# Reading an antibody interface on a bacterial NadR/Ttd14 AAA domain

The surface this antibody Fv covers is built around the target's C-terminal helix, together with neighbouring strands, loops near the N-terminus and the end of an earlier helix. The target is a bacterial NadR/Ttd14 AAA domain-containing protein. All structures and outcomes here come from computation, and no affinity has been measured.

Target sequence: MAGNLKVGVVGACGTGKSELVTRLKKRGIDAHHIAQEHSYTPHMWQIVTNPDILIYLKVSFNVSLERKNFNLTFDEFNEQLQRLRHAEAHADLIINTDSLTPDEVFEDVMTSLLEI

Starting Fv: VH: QVQLVQSGAEVKKPGASVKVSCKASGYTAIFTVDSWVRQAPGQGIEWMGWIIFNPVITNYAQKVQGRVTMTTDRSTSTAYMDLRSLRSDDTAVYYCARLFYMRNEDGRTKYTKEVWGQGTTVTVSS VL: DVVMTQSPLSLPVTLGQPASISCRSSQSLLKGSGNNSLNWFQQRPGQSPRRLIYKASNRASGVPDRFSGSGSGTDFTLKISRVEAEDVGFYYCMQLVHMKMTFGGGTKVEIK

This is the structural model for those sequences.
């Protein structure tokens, strides 16, 4: 009946979701990258994954642009944030990534999992 | 309500090993210990390590890295701390505790109440 | 490694008077979540430790409201608004950043 602790990771483009999931998986954690920012179903993260712990990675628009080096418009970014609103309200952990490297995000997440 | 009951006091010689047990009781689901600390006579609290389950992830304090192993036996709801190559400065009271993430084995119930074992005195002397 | 420094090491107090304990860390305990990963523990004579404060300022369940925590970053304070006889014992701050715990050296609270 007991299973592995399931971790879901959501966030707008440029937050480093894939880098975090990769690092969590290397530690043996059942981590899932959830593309909620691309879904018109607000609670898609819950339907497709239903994680035990939901992690929401935040980024500002300007930092997102710097990291992705693409022509992402402010309107497109805000659409992603709107698609993420349900996940943000239900997140167990919200991490602002603007000033953090992928390794620092990973360490904050691991430490915070001990405190949830 | 959960209780953590530790094994009895031990007297050891330098170079020996000690294995302290910590049995969880009072639950219908399997409960696991997440932390071990120790306290030398007249001294403060020193962290030894933590362990998370599902998956098993351990992290040990630098001072005991390489000499300590923390494990669990889910069938008996018992956690173990095995400390090898004992030295006189390992003389301490050893505590197990659940300080962090608390879920039953079914994954549904979240508990916030911390629990400590009663302590196990380990004396290392010539 | 994060070094935790408590002061004072010994704190004689008068019953009913306030007490204040300081904890300083060598590194910021503020995480990307905006929370400070700083805890306060009490250990009464002959007993196991128990948590009083988590995330710098939140009282743990069952902890009397005379205990309060404050501070951010590197400097933190535990206050007891009116010391009672049952508050005698040792007090430890503890940090949890970089997946490791570090306890402060402890502060002995005793009645004058």
């Amino acid at each position: 009946m007991a299973g592995n602790l399931k971790v879901g990771v959501v966030g707008a483009c440029g937050t480093g979701k894939s880098e975090l999931v990769t690092r969590l998986k290397k530690r043996g954690i059942d981590a899932h990258h959830i593309a909620q920012e691309h879904s018109y179903t607000p609670h898609m993260w819950q339907i497709v994954t239903n994680p035990d712990i939901l992690i929401y990675l935040k980024v500002s628009f300007n930092v997102s642009l710097e990291r992705k080096n693409f022509n992402l418009t402010f309107d497109e970014f805000n659409e992603q944030l709107q698609r993420l609103r349900h996940a943000e309200a239900h997140a167990d952990l919200i991490i602002n990534t603007d000033s953090l490297t992928p390794d620092e995000v990973f360490e904050d997440v691991m430490t915070s999992l001990l405190e949830i | 309500q959960v209780q953590l009951v530790q094994s009895g006091a031990e007297v050891k010689k330098p170079g020996a090993s000690v294995k302290v047990s910590c049995k969880a009781s009072g639950y219908t689901a399997i409960f696991t210990v997440d932390s071990w600390v120790r306290q030398a006579p007249g001294q403060g609290i020193e962290w030894m390590g933590w362990i998370i389950f599902n998956p098993v992830i351990t992290n040990y304090a630098q001072k005991v890295q390489g000499r300590v192993t923390m494990t669990t036996d889910r069938s008996t709801s018992t956690a173990y701390m095995d400390l090898r190559s004992l030295r006189s400065d390992d003389t301490a009271v050893y505590y197990c505790a659940r300080l962090f993430y608390m879920r039953n084995e079914d994954g549904r119930t979240k508990y916030t109440k911390e629990v400590w074992g009663q302590g196990t005195t380990v004396t290392v002397s010539s | 490694d994060v070094v935790m420094t408590q002061s004072p090491l010994s704190l004689p107090v008068t019953l009913g008077q306030p007490a204040s304990i300081s904890c300083r860390s060598s590194q910021s305990l503020l995480k990307g979540s905006g929370n400070n990963s700083l805890n306060w523990f009490q250990q009464r004579p002959g007993q196991s430790p128990r948590r009083l404060i988590y995330k710098a300022s939140n009282r743990a369940s069952g902890v009397p409201d005379r205990f309060s925590g404050s501070g951010s970053g590197t400097d933190f304070t535990l206050k007891i608004s009116r010391v009672e006889a049952e508050d005698v014992g040792f007090y430890y701050c503890m940090q949890l950043v970089h997946m490791k715990m570090t306890f402060g050296g402890g502060t002995k609270v005793e009645i004058k």

Numbering runs sequentially along each chain, without an antibody numbering scheme. Binder residues carry VH or VL, and all others belong to the target. Each candidate is built on the current lead, initially the starting Fv, and compared with it.

## 1. VL Ser37→Asn and VL Leu96→Gln

VL Ser37, in CDR-L1, hydrogen-bonds to Glu115, while VL Leu96, in CDR-L3, rests against Thr111, Leu114 and Glu115 of the terminal helix. Our model suggests that these swaps severely hinder recognition, and neither is kept.

No reliable bound structure emerges. Putting a polar amide against Leu114 could be costly, as could lengthening the serine, but the effects cannot be separated.

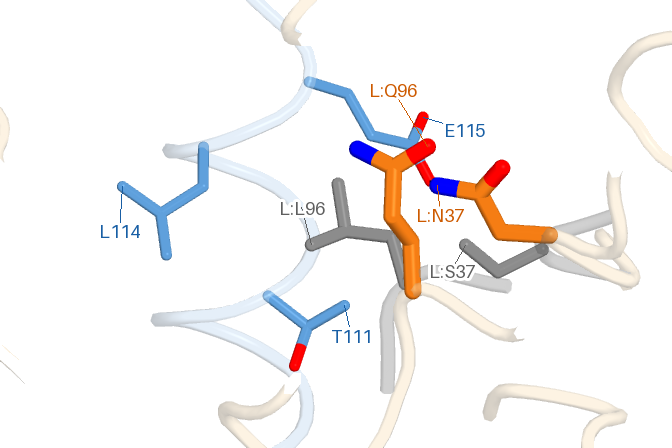
VL Leu96→Gln and VL Ser37→Asn beside Thr111, Leu114 and Glu115, with old side chains gray, new ones orange and target residues blue. Throughout, dashed lines are the polar contacts of just the one model drawn; the text counts only contacts that most of the models share.

## 2. VH Ile57→Leu and VL Leu96→Glu

VH Ile57, in CDR-H2, lies against Arg27 and Ile29, and VL Leu96 has its contacts on the terminal helix. Together the swaps are predicted to strongly disfavor binding, so the lead stands.

The model cannot place this Fv with confidence. A carboxylate beside Leu114 and the acidic Glu115 is the likelier culprit, though the change in branching at VH 57 may also matter.

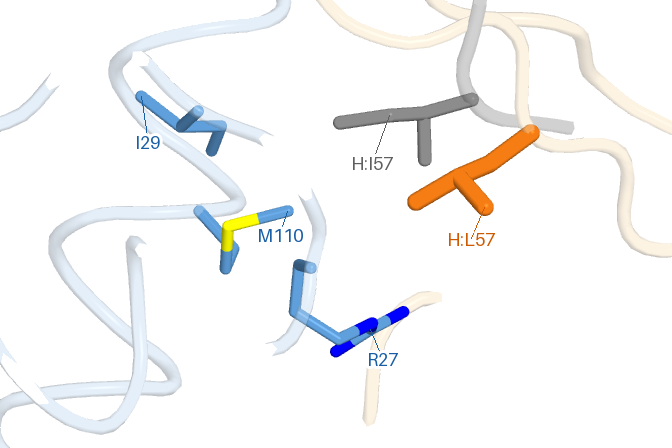
VH Ile57→Leu with Arg27, Ile29 and Met110.

## 3. VL Met99→Leu

VL Met99, in CDR-L3, leans on Met110 and hydrogen-bonds through its backbone to Thr111. In this variant the modelled interaction is weakened, and methionine stays.

Leucine still reaches Met110, but the hydrogen bond disappears, as does the packing of VH Asn54 on Gly3. The branched side chain probably seats the loop less well than flexible methionine.

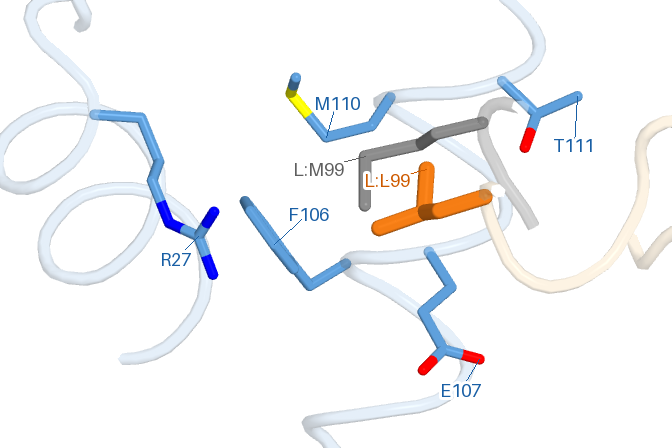
VL Met99→Leu among Phe106, Glu107, Met110 and Thr111.

## 4. VH Ile57→Glu and VL Ser33→Asn

VH Ile57 contacts Arg27 and Ile29, whereas VL Ser33, in CDR-L1, only grazes Leu93, Ile94 and Ile95. With both swaps in place, predicted binding falls far below the current lead's, and they are dropped.

There is no dependable pose to inspect. Glutamate might in principle pair with Arg27, but it would also bring charge against Ile29. The asparagine's share is unknown.

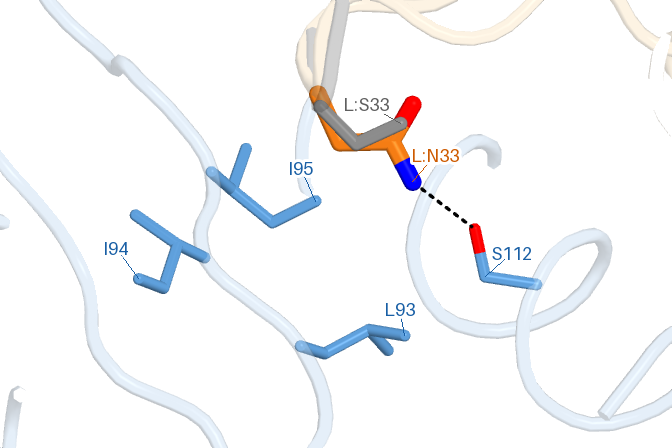
VL Ser33→Asn near Leu93, Ile94, Ile95 and Ser112.

## 5. VH Tyr111→Arg and VL Ser33→Thr

VH Tyr111, in CDR-H3, has no persistent target contact, and VL Ser33 skims the strand around Ile94. Predicted affinity turns out higher, making this the current lead.

The arginine lightly touches Glu115 and Ile116, the threonine brushes Ile94, Ile95 and Ser112, and VH Pro55 gains contact with Asn4. Positive charge may suit the acidic end of the helix, but such faint contacts do not establish which swap helps.

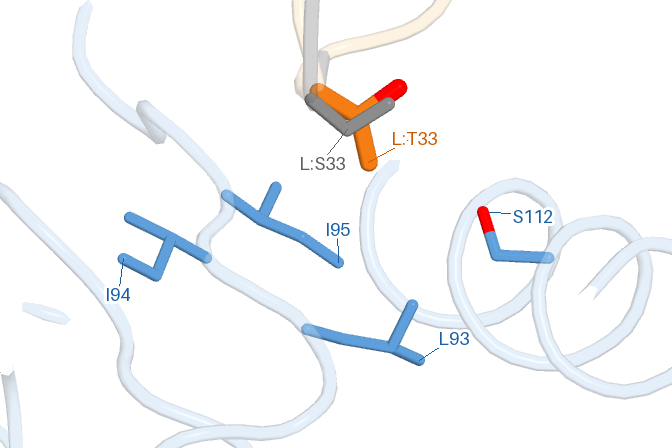
VL Ser33→Thr near Leu93, Ile94, Ile95 and Ser112.

## 6. VL Ser37→Leu and VL Lys55→His

Both original residues face Glu115: VL Ser37 makes a hydrogen bond, and VL Lys55, in CDR-L2, a glancing contact. The computed consequence is much weaker binding, and the pair is discarded.

No convincing complex forms in the model. Leucine's side chain cannot hydrogen-bond and histidine is mostly neutral, so Glu115 plausibly loses both a polar partner and a nearby positive charge.

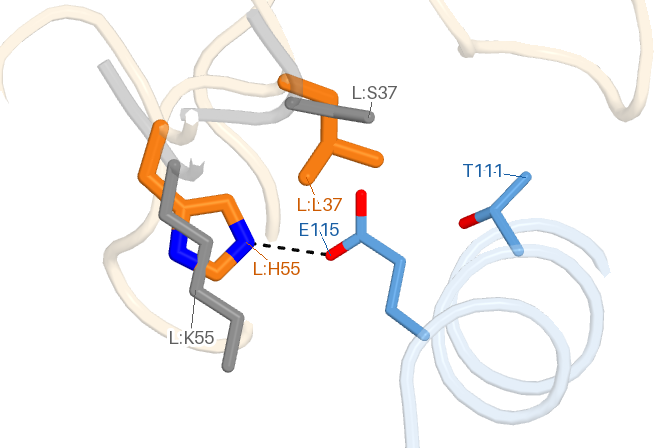
VL Ser37→Leu and VL Lys55→His with Thr111 and Glu115.

## 7. VH Leu99→Tyr

VH Leu99, in CDR-H3, makes no lasting contact with the target. Our model suggests that tyrosine enhances recognition, and the candidate becomes the current lead.

The ring only brushes Leu114, Glu115 and Ile116, but CDR-H1 now engages: VH Ile30 meets Asp52, VH Phe31 meets Leu5 and VH Val33 meets Leu114. Meanwhile VH Asn54 stops packing against Asn4, and VH Phe100 against Leu114. The benefit is probably indirect, with the larger residue reseating the heavy-chain loops.

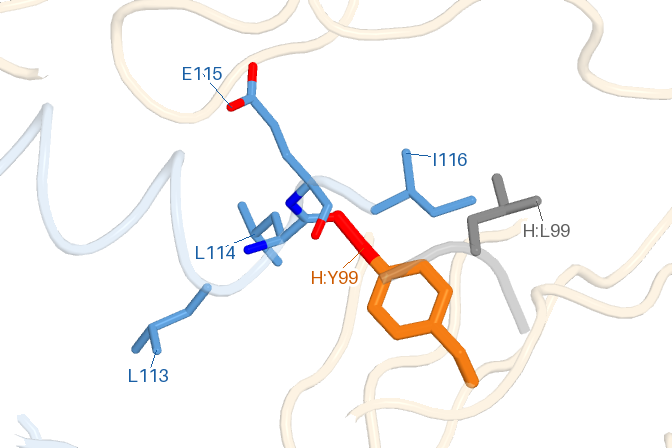
VH Leu99→Tyr near Leu113, Leu114, Glu115 and Ile116, with the old binder laid onto the new pose.

## 8. VH Tyr101→Phe and VL Ser37→Asp

VH Tyr101, in CDR-H3, hydrogen-bonds to the backbone of Leu113, and VL Ser37 to Glu115. These swaps are predicted to disfavor binding and are not carried forward.

Phenylalanine, lacking the hydroxyl, makes only faint contact with Ile53 and Leu113, and aspartate puts negative charge beside Glu115. VL Asn39 picks up a hydrogen bond to that glutamate, but VH Pro55 loses Asn4 and Leu5, and VL Lys31 loses Asp108. Either the missing hydroxyl or the repulsion could be responsible.

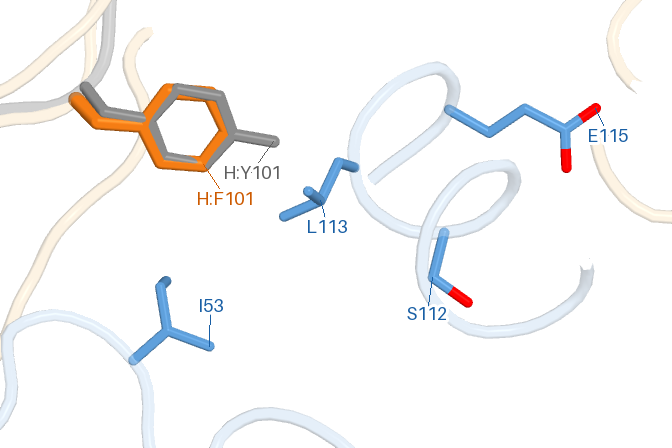
VH Tyr101→Phe with Ile53, Ser112, Leu113 and Glu115.

## 9. VL Thr33→Ala and VL Leu96→Val

VL Thr33 sits lightly against Ile94, Ile95 and Ser112, while VL Leu96 spans Thr111, Leu114 and Glu115. In this variant the predicted interaction is weakened, leaving the lead unchanged.

Alanine just grazes Asn96. Valine keeps Thr111 and Glu115 but misses Leu114, which suggests that reach matters as well as hydrophobicity. VH Thr109 also leaves Ile53, and VL Lys31 loses both Asp108 and its salt bridge to Glu115. Neither swap can be blamed alone.

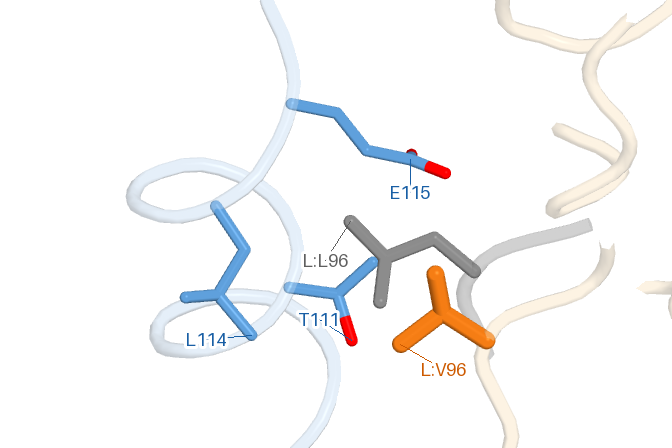
VL Leu96→Val facing Thr111, Leu114 and Glu115.

## 10. VH Asn54→Leu and VH Pro55→Lys

In CDR-H2, VH Asn54 hydrogen-bonds to the backbone of Gly3 and pairs main chain to main chain with Leu5. VH Pro55 nestles against Asn4, Leu5, Gly28 and Ile29. With the swaps in place, the Fv is expected to bind far less well than the current lead, which is retained.

Leucine only brushes Asn4, and lysine finds no stable partner. VH Ile30 loses Asp52, VH Ile57 loses Met110, and VH Thr109 shifts from Ile53 to Asp52. The amide and the rigid ring probably fit this loop to the target's N-terminal segment together.

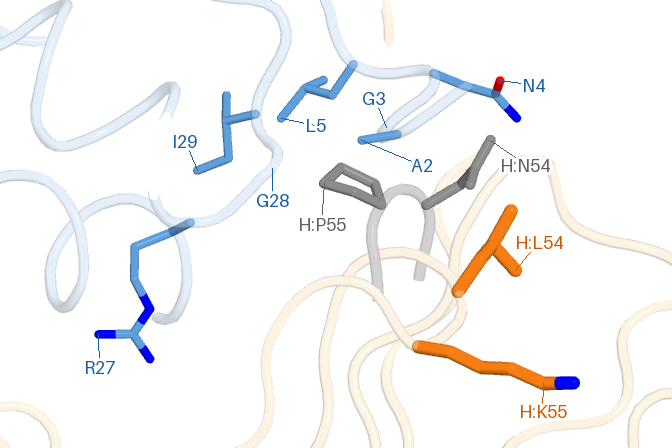
VH Asn54→Leu and VH Pro55→Lys by Gly3, Asn4, Leu5, Gly28 and Ile29.

## 11. VH Arg111→Glu and VL Lys31→Leu

By now VH Arg111 lies against Glu115 and Ile116 and hydrogen-bonds to their backbone. VL Lys31, in CDR-L1, contacts Asp108, hydrogen-bonds to Ser112 and forms a salt bridge with Glu115. Computed affinity comes out higher, and both swaps enter the current lead.

The glutamate has no sustained target contact, while leucine packs against Asp108 and Thr111. VH Phe31 gains Leu113, and VH Pro55 loses Leu5. The hydrogen bond from VH Tyr101 moves from Leu113 to Asp92, and VH Lys110 replaces VH Thr109 in bonding to the Asp52 backbone. Exposed polar contacts often gain little over solvation, so the new packing and rearranged CDR-H3 may outweigh them, though credit cannot be divided.

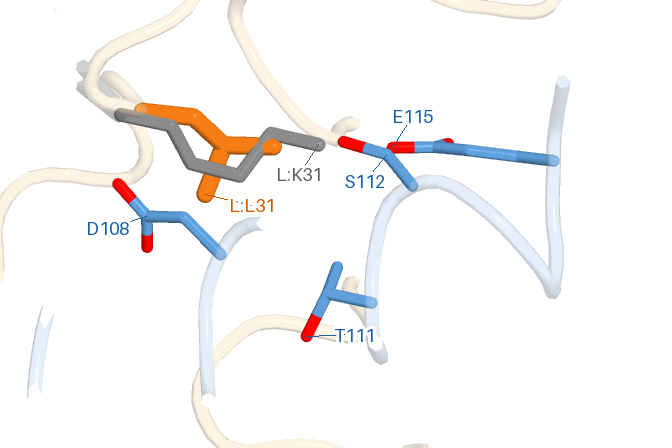
VL Lys31→Leu with Asp108, Thr111, Ser112 and Glu115.

## 12. VL Gly32→Ala and VL Ser37→Asn

The backbone of VL Gly32 hydrogen-bonds to Asp108 and to the main chain of Asn96, and VL Ser37 still holds Glu115. The predicted consequence is weakened binding, so both are set aside.

Alanine preserves the backbone bonds and adds contact with Leu100. Asparagine gives up Glu115 and merely grazes Thr111, while VL Leu96 loses its backbone bond to Thr111. Gains elsewhere, including a salt bridge from VL Arg51 to Glu115, do not appear to compensate. Losing the serine is the likelier cause, but it is not isolated.

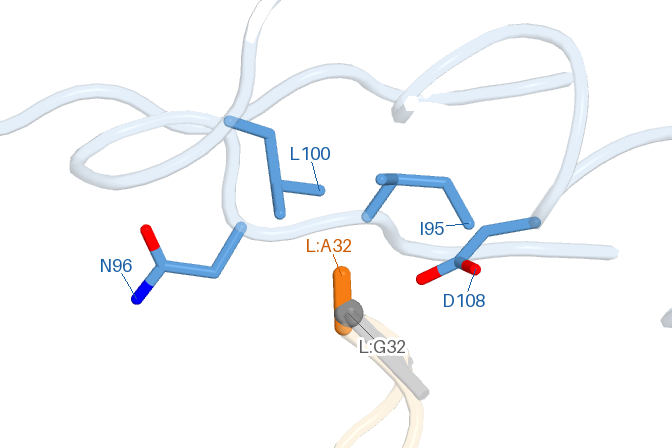
VL Gly32→Ala near Ile95, Asn96, Leu100 and Asp108.

## 13. VL Leu31→Val

VL Leu31 lies across Asp108 and Thr111. Our model suggests that valine hinders recognition, and leucine remains.

Valine scarcely reaches Asp108, and the backbone bond from VL Leu96 to Thr111 is lost, although VH Phe31 gains Ile116. Since lysine and leucine both pack against the helix from here, valine is probably too short.

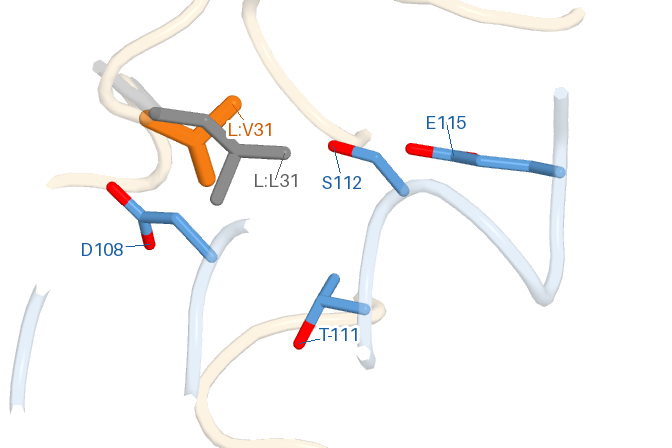
VL Leu31→Val with Asp108, Thr111, Ser112 and Glu115.

## 14. VH Arg103→Leu

VH Arg103, in CDR-H3, hydrogen-bonded to the Asp52 backbone in the starting Fv but now only skims that residue. The swap has a roughly neutral influence on predicted binding and is not adopted.

Leucine makes no regular target contact, which fits a position that has become peripheral.

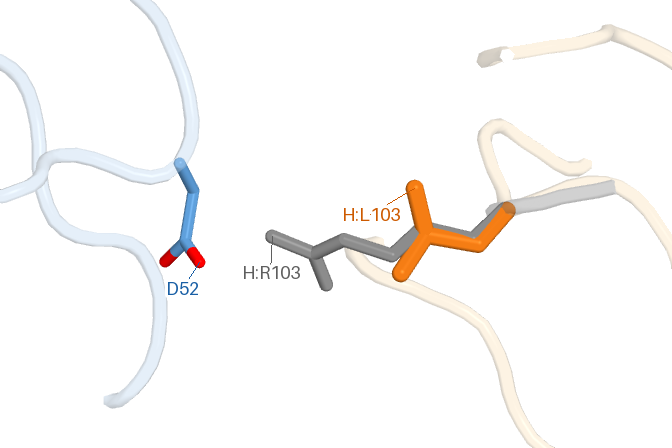
VH Arg103→Leu near Asp52.

## What this target wants

The best design is candidate 11, carrying VH Leu99→Tyr, VH Tyr111→Glu, VL Lys31→Leu and VL Ser33→Thr. Its interface is confidently modelled, and its predicted binding is far better than the starting Fv's.

Final Fv: VH: QVQLVQSGAEVKKPGASVKVSCKASGYTAIFTVDSWVRQAPGQGIEWMGWIIFNPVITNYAQKVQGRVTMTTDRSTSTAYMDLRSLRSDDTAVYYCARYFYMRNEDGRTKETKEVWGQGTTVTVSS VL: DVVMTQSPLSLPVTLGQPASISCRSSQSLLLGTGNNSLNWFQQRPGQSPRRLIYKASNRASGVPDRFSGSGSGTDFTLKISRVEAEDVGFYYCMQLVHMKMTFGGGTKVEIK

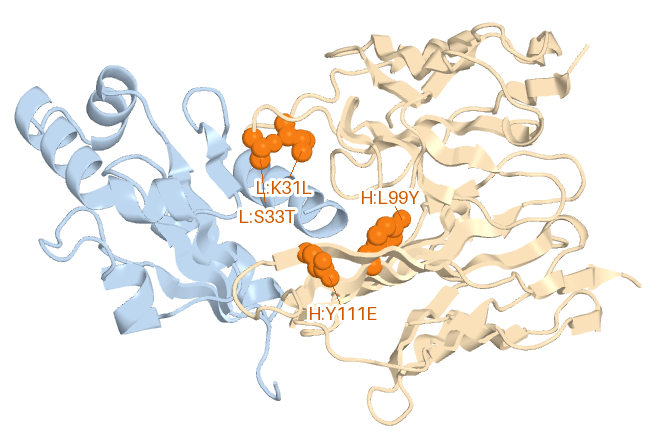
The whole final complex, with the target pale blue, the binder pale orange and side chains that differ from the start as orange spheres.

The predictions favor hydrophobic side chains with enough reach along the terminal helix: VL Leu31 on Asp108 and Thr111, VL Met99 on Met110, and VL Leu96 with VH Val33, VH Trp50 and VH Ile52 around Leu114. Tyrosine is preferred to leucine at VH 99, apparently for how it seats neighbouring loops, including VH Phe31 against Leu5, Ile53 and Leu113.

Polar anchors surround that core. The favored design keeps small VL Ser37 on Glu115, VL His98 on Glu107, the VL Gly32 backbone on Asn96 and Asp108, and VH Tyr101 and VH Lys110 on Asp92. VH Asn54, VH Pro55 and VH Ile57 cover the N-terminal segment and the patch around Ile29.

The predictions argue most directly against valine at VL 31 and leucine at VL 99. Paired swaps also caution against acids beside Glu115, polar or shorter residues at VL 96, and replacing VL Ser37 or the residues at VH 54, 55 and 57.